# Side-chain swaps in a minibinder for a Chloroflexota glutaredoxin family protein

The target is a glutaredoxin family protein from Chloroflexota, possibly one domain of it.

Target sequence: MPEVILYRQAACAACGPVERFLRERGVPFVSKDIGADPQALEEFVRLGYLSTPVTVIDGTPVPGFQPKRLAQLLQRAAEREGG

Starting binder: DKELKIDKKRVRYISERFSILKKLKKKNNNKKVDIDFTALLKKIKKYKKKFEKRFKKAKKSDDDDDTDDTINILDVQILILEYYEKKVKKLIQQ

This is the structural model for those sequences.
């Protein structure tokens, strides 16, 4: 199972498509709210992005909603486990 | 959007300037570095005020199902500025 972290804020309309994409595919993920969790905000700042969402799959960040890129990374992670 | 592009440049400047000054403070903790941190803090507060005003204005004109990237971007940028404000205040107090 890949490690998937979603950086978001609490009332994040722009995060909805990413969450739906992951849930529809049965992909478990850790949701980190940068507005509520100071450690999550620090992690997000260190990534160097200026907006949410940012999805990190096995350490590879994906800014915004990029379904083709998300699918590629999830497929590569699944291939490593099934290998 | 021109305004969001300028806002991102402002936040990037704060981030980069903070990194430079933090390194300088570690090497040589002198009065000039503290003056530069104080100036950075004033700039952070100025941009935060600007972004908060724009955020409130954007929220008022949008009553419901808003998917406006502007509101989300401003919200995140205010959080980042608050992060740097806290860090700078702590370093000035050292």
């Amino acid at each position: 199972m890949p490690e998937v972290i979603l950086y978001r804020q609490a009332a994040c309309a722009a995060c909805g498509p990413v969450e739906r994409f992951l849930r529809e595919r049965g992909v478990p993920f850790v949701s980190k709210d940068i507005g509520a969790d100071p450690q999550a905000l620090e992690e997000f700042v260190r990534l160097g992005y200026l907006s949410t969402p940012v999805t990190v799959i096995d350490g590879t960040p994906v800014p915004g909603f990029q379904p083709k890129r998300l699918a590629q990374l999830l497929q590569r992670a699944a291939e490593r486990e099934g290998g | 959007d021109k305004e969001l592009k300028i806002d991102k440049k402002r936040v990037r400047y704060i981030s980069e300037r903070f990194s430079i000054l933090k390194k300088l403070k570690k090497k040589n903790n002198n009065k000039k570095v503290d003056i530069d941190f104080t100036a950075l803090l004033k700039k952070i507060k100025k941009y935060k005020k600007k972004f908060e005003k724009r955020f409130k204005k954007a929220k008022k004109s949008d009553d419901d199902d808003d998917t406006d990237d502007t509101i989300n971007i401003l919200d995140v940028q205010i959080l980042i500025l608050e992060y740097y404000e806290k860090k700078v205040k702590k370093l000035i107090q050292q």

All structures and binding effects here are a prediction model's estimates, not measurements.

## Candidate 1: V76T

Binder V76, in helix 3, rests against target Q9, I34, F44 and S51. Bearing V76T, the binder is predicted to bind about as strongly as before, and the swap is not kept.

Threonine, similar in size but carrying a hydroxyl, hydrogen-bonds to target Q9 and trades I34 for L50. Binder D75 also bonds to Q9, while binder N72 switches from Q9 to target T52. These gains and losses may cancel.

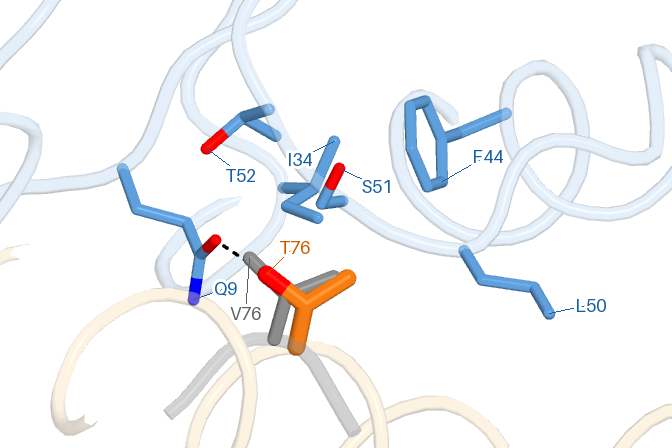
V76T beside target Q9, F44 and S51, with the old side chain gray, the new one orange and target residues blue. Throughout, dashed lines are the polar contacts of just the one model drawn; the description keeps to bonds found in a majority of the models.

## Candidate 2: K8L, L79H, Y83F, Y84I

Binder K8, in helix 1, touches target L50. In helix 3, L79 meets target I34 and G35, Y83 covers target L41, E42 and V45, and Y84 also reaches V45. The prediction for these swaps is a large setback, and they are dropped.

No reliable binding arrangement emerges, so no single swap can be blamed.

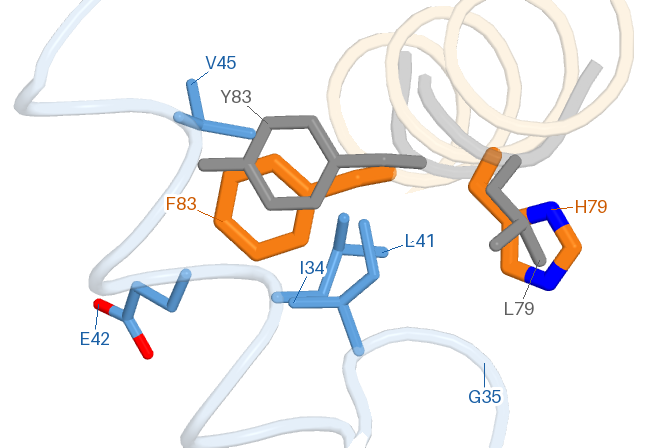
Y83F and L79H with target I34, G35, L41, E42 and V45.

## Candidate 3: K89R

Binder K89, in helix 3, has no lasting target contact. With K89R, predicted affinity stays about level, and the starting design stands.

Arginine keeps the positive charge and likewise stays off the target. Binder N72 gains a hydrogen bond to target Q9, without evident benefit.

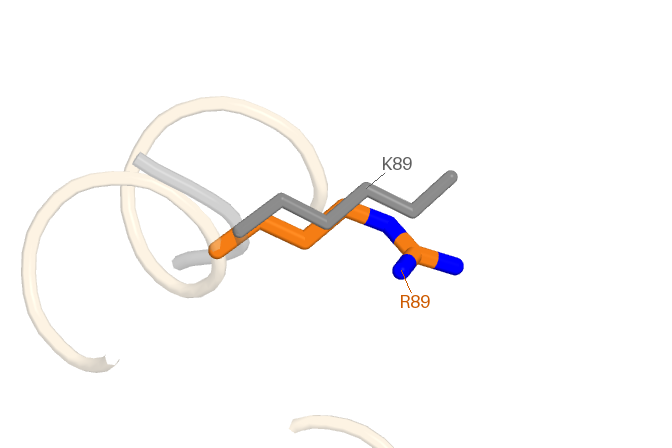
K89R, with no target residue near enough to draw.

## Candidate 4: L79D

Binder L79 lies against target I34 and G35. The L79D variant's predicted engagement fades sharply, so leucine stays.

Aspartate only grazes target G35 and L41. Binder N72 loses its backbone hydrogen bond to target Q9, though binder R12 settles against target L50. A short, charged side chain probably covers the nonpolar patch poorly and is costly to strip of water.

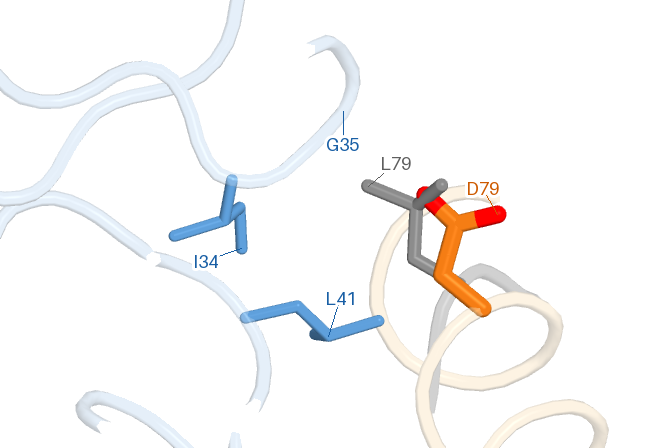
L79D with target I34, G35 and L41.

## Candidate 5: V11I, R12Y, Y83P, Y84F

In binder helix 1, V11 touches target L50 and R12 brushes it. Binder Y83 and Y84 share target V45, with Y83 also reaching L41 and E42. This variant is predicted to fall far short of the best design so far and is discarded.

Its placement on the target is uncertain. Proline may disturb helix 3, but this candidate does not isolate it.

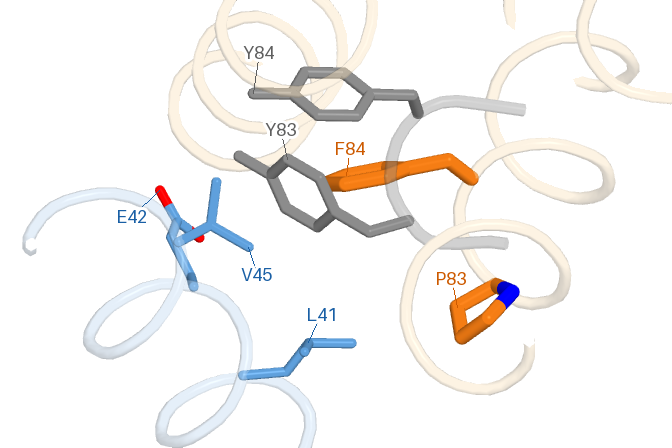
Y83P and Y84F, laid onto the earlier design's pose, with target L41, E42 and V45.

## Candidate 6: L91I

Binder L91, near the end of helix 3, makes no consistent target contact. Bearing L91I, the binder has essentially unchanged predicted strength, and the swap is left behind.

Isoleucine also sits outside the interface, which probably explains the tolerance. A hydrogen bond again appears between binder N72 and target Q9.

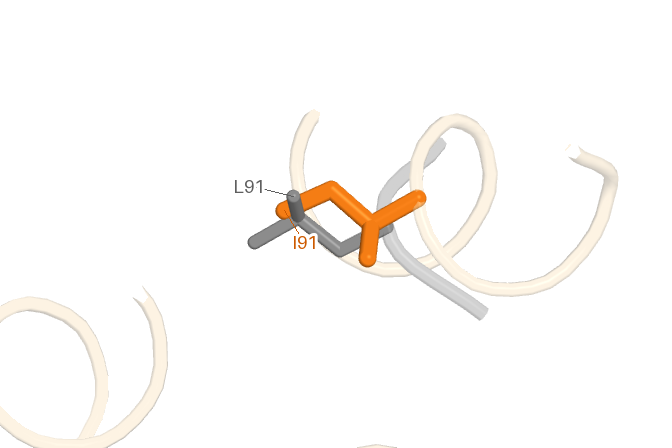
L91I, with no target residue in drawing range.

## Candidate 7: K8A, D68A, I71L, V76T

Binder K8 touches target L50, and V76 meets target Q9, I34, F44 and S51. Binder D68 and I71, in helix 3, have no stable contacts. The computed result is an improvement, and all four swaps enter the best design so far.

A8 only skims target L50. T76 hydrogen-bonds to target Q9 and nestles against F44, L50 and S51. Binder D75 also bonds to Q9, while N72 leaves it for the backbone of target T52. V76T alone gives similar contacts without a gain, so the benefit seems to need at least one other swap. Alanine and leucine favor helices and might steady the binder.

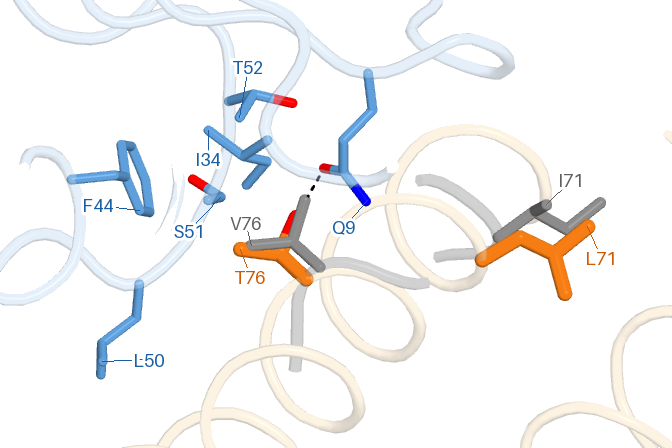
V76T and I71L with target Q9, I34, F44, L50, S51 and T52.

## Candidate 8: A8E, N72K, L79F, Y83N

Binder A8 skims target L50, and N72 hydrogen-bonds to target T52. L79 now touches target Q9, I34 and G35, while Y83 covers target L41, E42 and V45. Predicted affinity falls far below the best design so far, and none of these swaps is kept.

The variant has no dependable docked position. Three interface residues change together, so their effects cannot be separated.

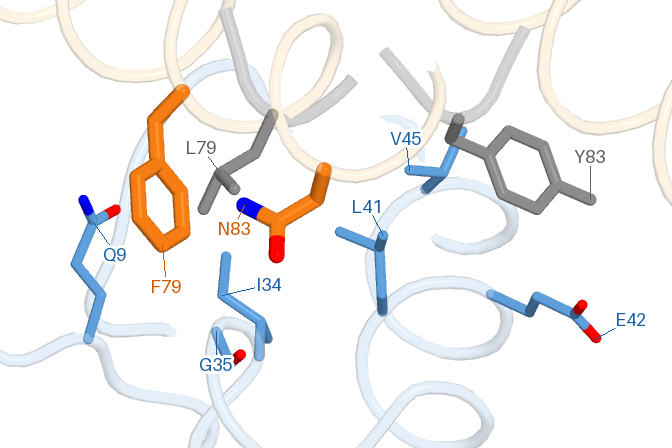
L79F and Y83N with target Q9, I34, G35, L41, E42 and V45.

## Candidate 9: Q77R

Binder Q77, in helix 3, lightly touches target L50. The Q77R variant's modelled engagement remains steady, and glutamine stays.

Arginine makes the same glancing contact, apparently finding no partner for its charge.

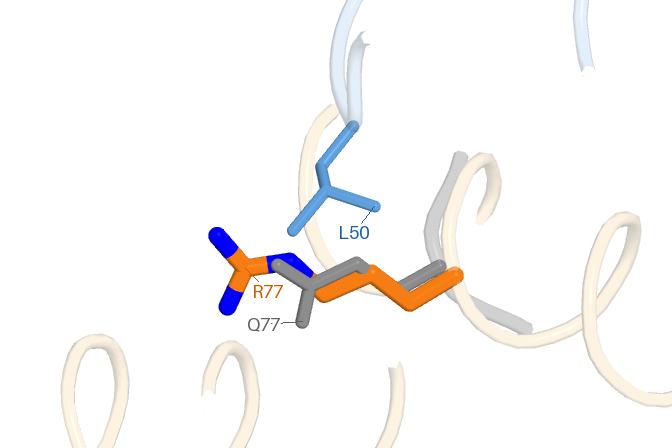
Q77R beside target L50.

## Candidate 10: L79V

Binder L79 sits against target Q9, I34 and G35. The binder with L79V is predicted to underperform the best design so far and is set aside.

Valine loses those contacts and meets target L41 instead. Nonpolar character alone seems insufficient, as the shorter side chain probably lacks leucine's reach.

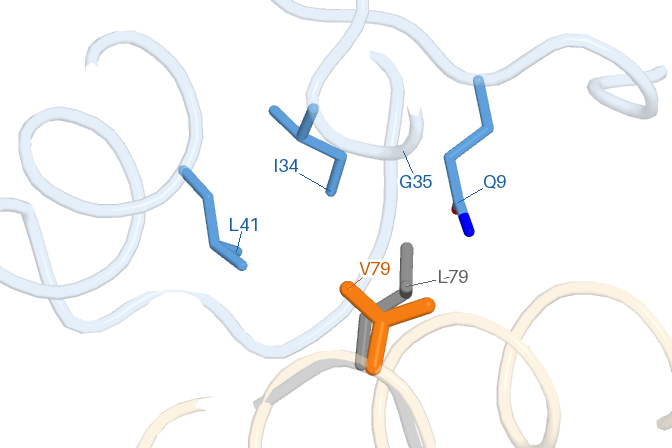
L79V with target Q9, I34, G35 and L41.

## Candidate 11: Y83P

Binder Y83 spans target L41, E42 and V45. Bearing Y83P, the binder is expected to bind much less strongly, so tyrosine stays.

Proline retains only L41. Binder I80 loses target L50 and binder Y84 loses target V45, although N72 gains a hydrogen bond to the backbone of target A11. Proline lacks both an aromatic ring and the backbone NH that a helix uses, so lost packing and helix distortion may both contribute.

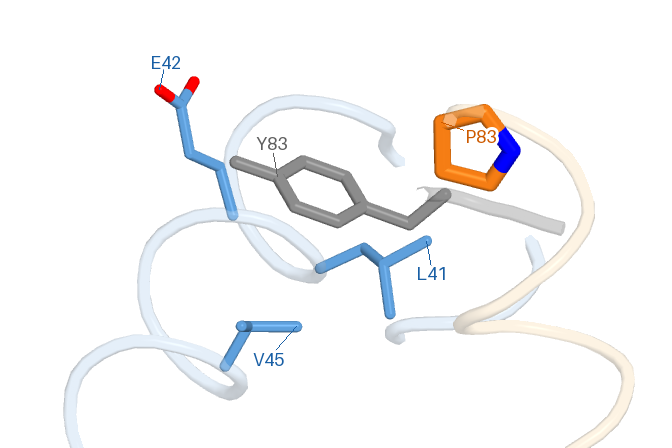
Y83P with target L41, E42 and V45.

## Candidate 12: D75G

Binder D75, in helix 3, hydrogen-bonds to target Q9. The prediction for D75G is an improvement, and it joins the best design so far.

Glycine hardly reaches Q9, but binder N72 now bonds to that residue through both backbone and side chain. Removing aspartate may free Q9 for a better arrangement, outweighing glycine's usual cost in a helix.

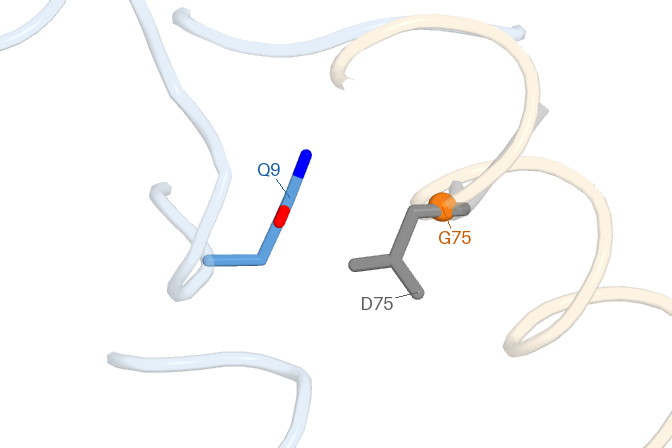
D75G beside target Q9.

## Candidate 13: Q77R

With G75 in place, binder Q77 still only brushes target L50. With Q77R, predicted affinity diminishes against the best design so far, and the swap is dropped.

Arginine lies more fully against L50. The contacts do not explain the loss.

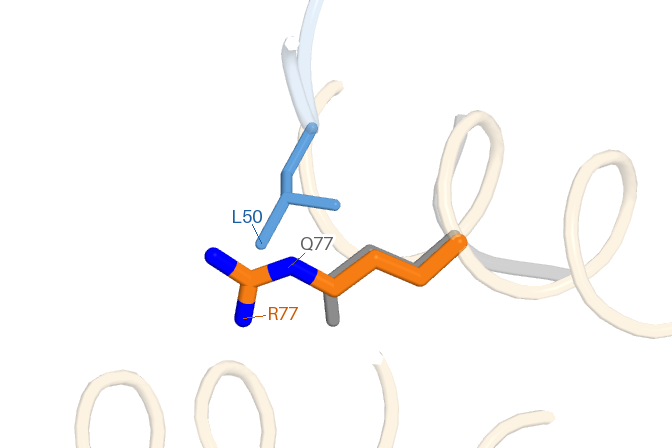
Q77R with target L50.

## Candidate 14: S15A

Binder S15, in helix 1, has no persistent target contact. The S15A variant's predicted engagement holds steady, and serine is retained.

Alanine makes no lasting contact either, so the lost hydroxyl probably matters little.

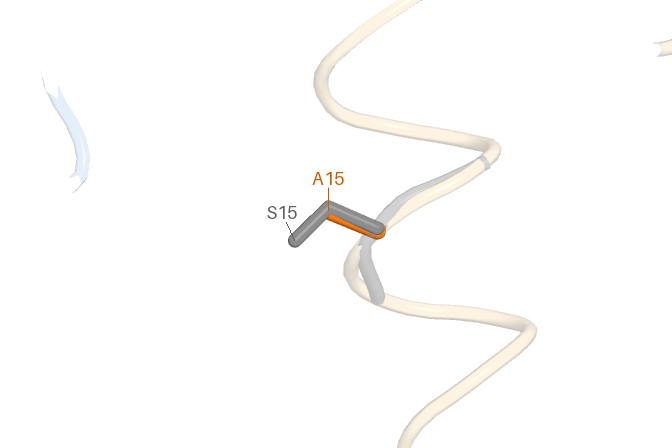
S15A, with no target residue close enough to show.

## Candidate 15: E52K, I73A, Q77R, K86R

Binder E52, in helix 2, and K86, in helix 3, lack stable contacts. Binder I73 grazes target L50 and S51, and Q77 grazes L50. This variant roughly matches the best design so far in predicted binding and is not adopted.

R77 leans on target L50 and hydrogen-bonds to its backbone. A73 keeps the faint contacts, R86 brushes target L41, and binder K52 stays clear. The other swaps may offset the cost of Q77R, but none is isolated.

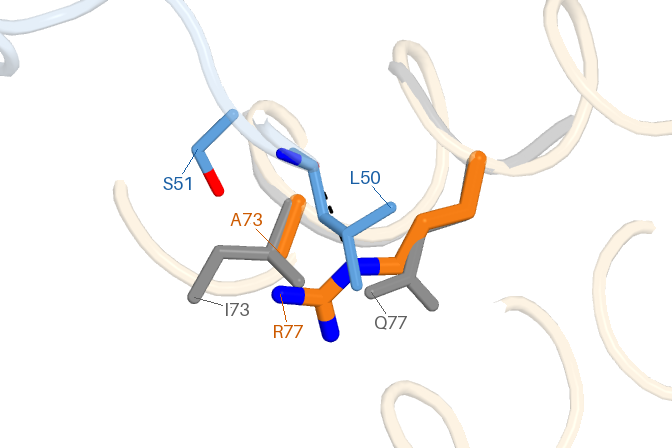
Q77R and I73A with target L50 and S51.

## Candidate 16: K26D, D66E, Q77R, L79F

Binder K26, in helix 1, and D66, in a loop, have no regular contacts. Q77 skims target L50, and L79 meets target Q9, I34 and G35. Bearing these swaps, the binder is predicted to bind far less strongly, and they are discarded.

D26 and E66 remain off the interface, R77 only skims L50, and F79 merely grazes target Q9 and L41. Binder N72 loses its bonds to Q9, while Y83 gains a hydrogen bond to target E42 but leaves V45. Phenylalanine may be too bulky here, though the other swaps could contribute.

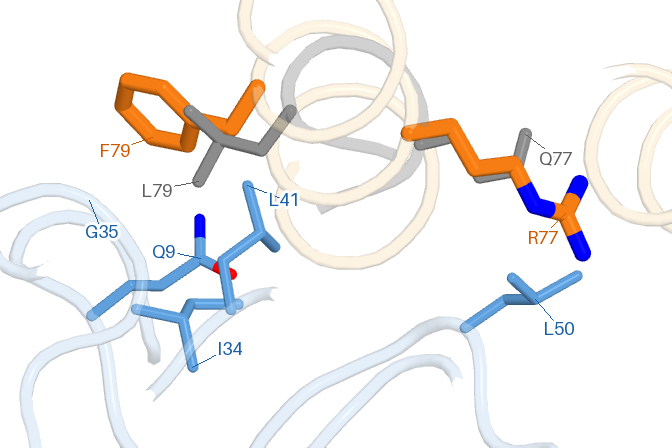
L79F and Q77R with target Q9, I34, G35, L41 and L50.

## The final design and what the target wants

The best design overall is candidate 12, carrying K8A, D68A, I71L, D75G and V76T. It is predicted to bind far better than the start, with a confidently modelled interface.

Final binder: DKELKIDAKRVRYISERFSILKKLKKKNNNKKVDIDFTALLKKIKKYKKKFEKRFKKAKKSDDDDDTADTLNILGTQILILEYYEKKVKKLIQQ

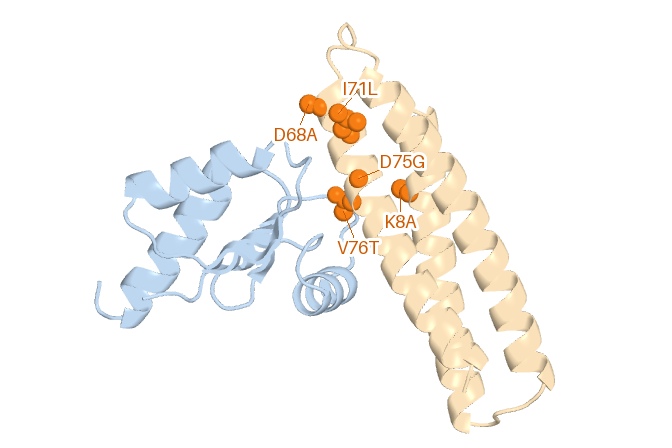
The final complex, with the target pale blue, the binder pale orange and side chains that differ from the start as orange spheres.

The predictions favor an interface carried by binder helix 3. At its polar end, N72 hydrogen-bonds to target Q9 and T52, and glycine outperforms aspartate at 75. T76 bonds to Q9 while touching target F44, L50 and S51, though it accompanies a gain only alongside other swaps.

Farther along, the predictions favor leucine at 79, against target Q9, I34 and G35, and tyrosine at 83, across target L41, E42 and V45. Binder I80 and Y84 supply nonpolar cover for V45. Target L50 is met by binder I80, V11 and R12, which also hydrogen-bonds to the backbone of target G48. These supporting positions are never varied alone, so their preferences remain uncertain.

The predictions argue against aspartate or valine at 79, possibly against rings there too, and against proline at 83. Arginine at 77 is neutral at best, and conservative single swaps away from the interface bring no predicted gain.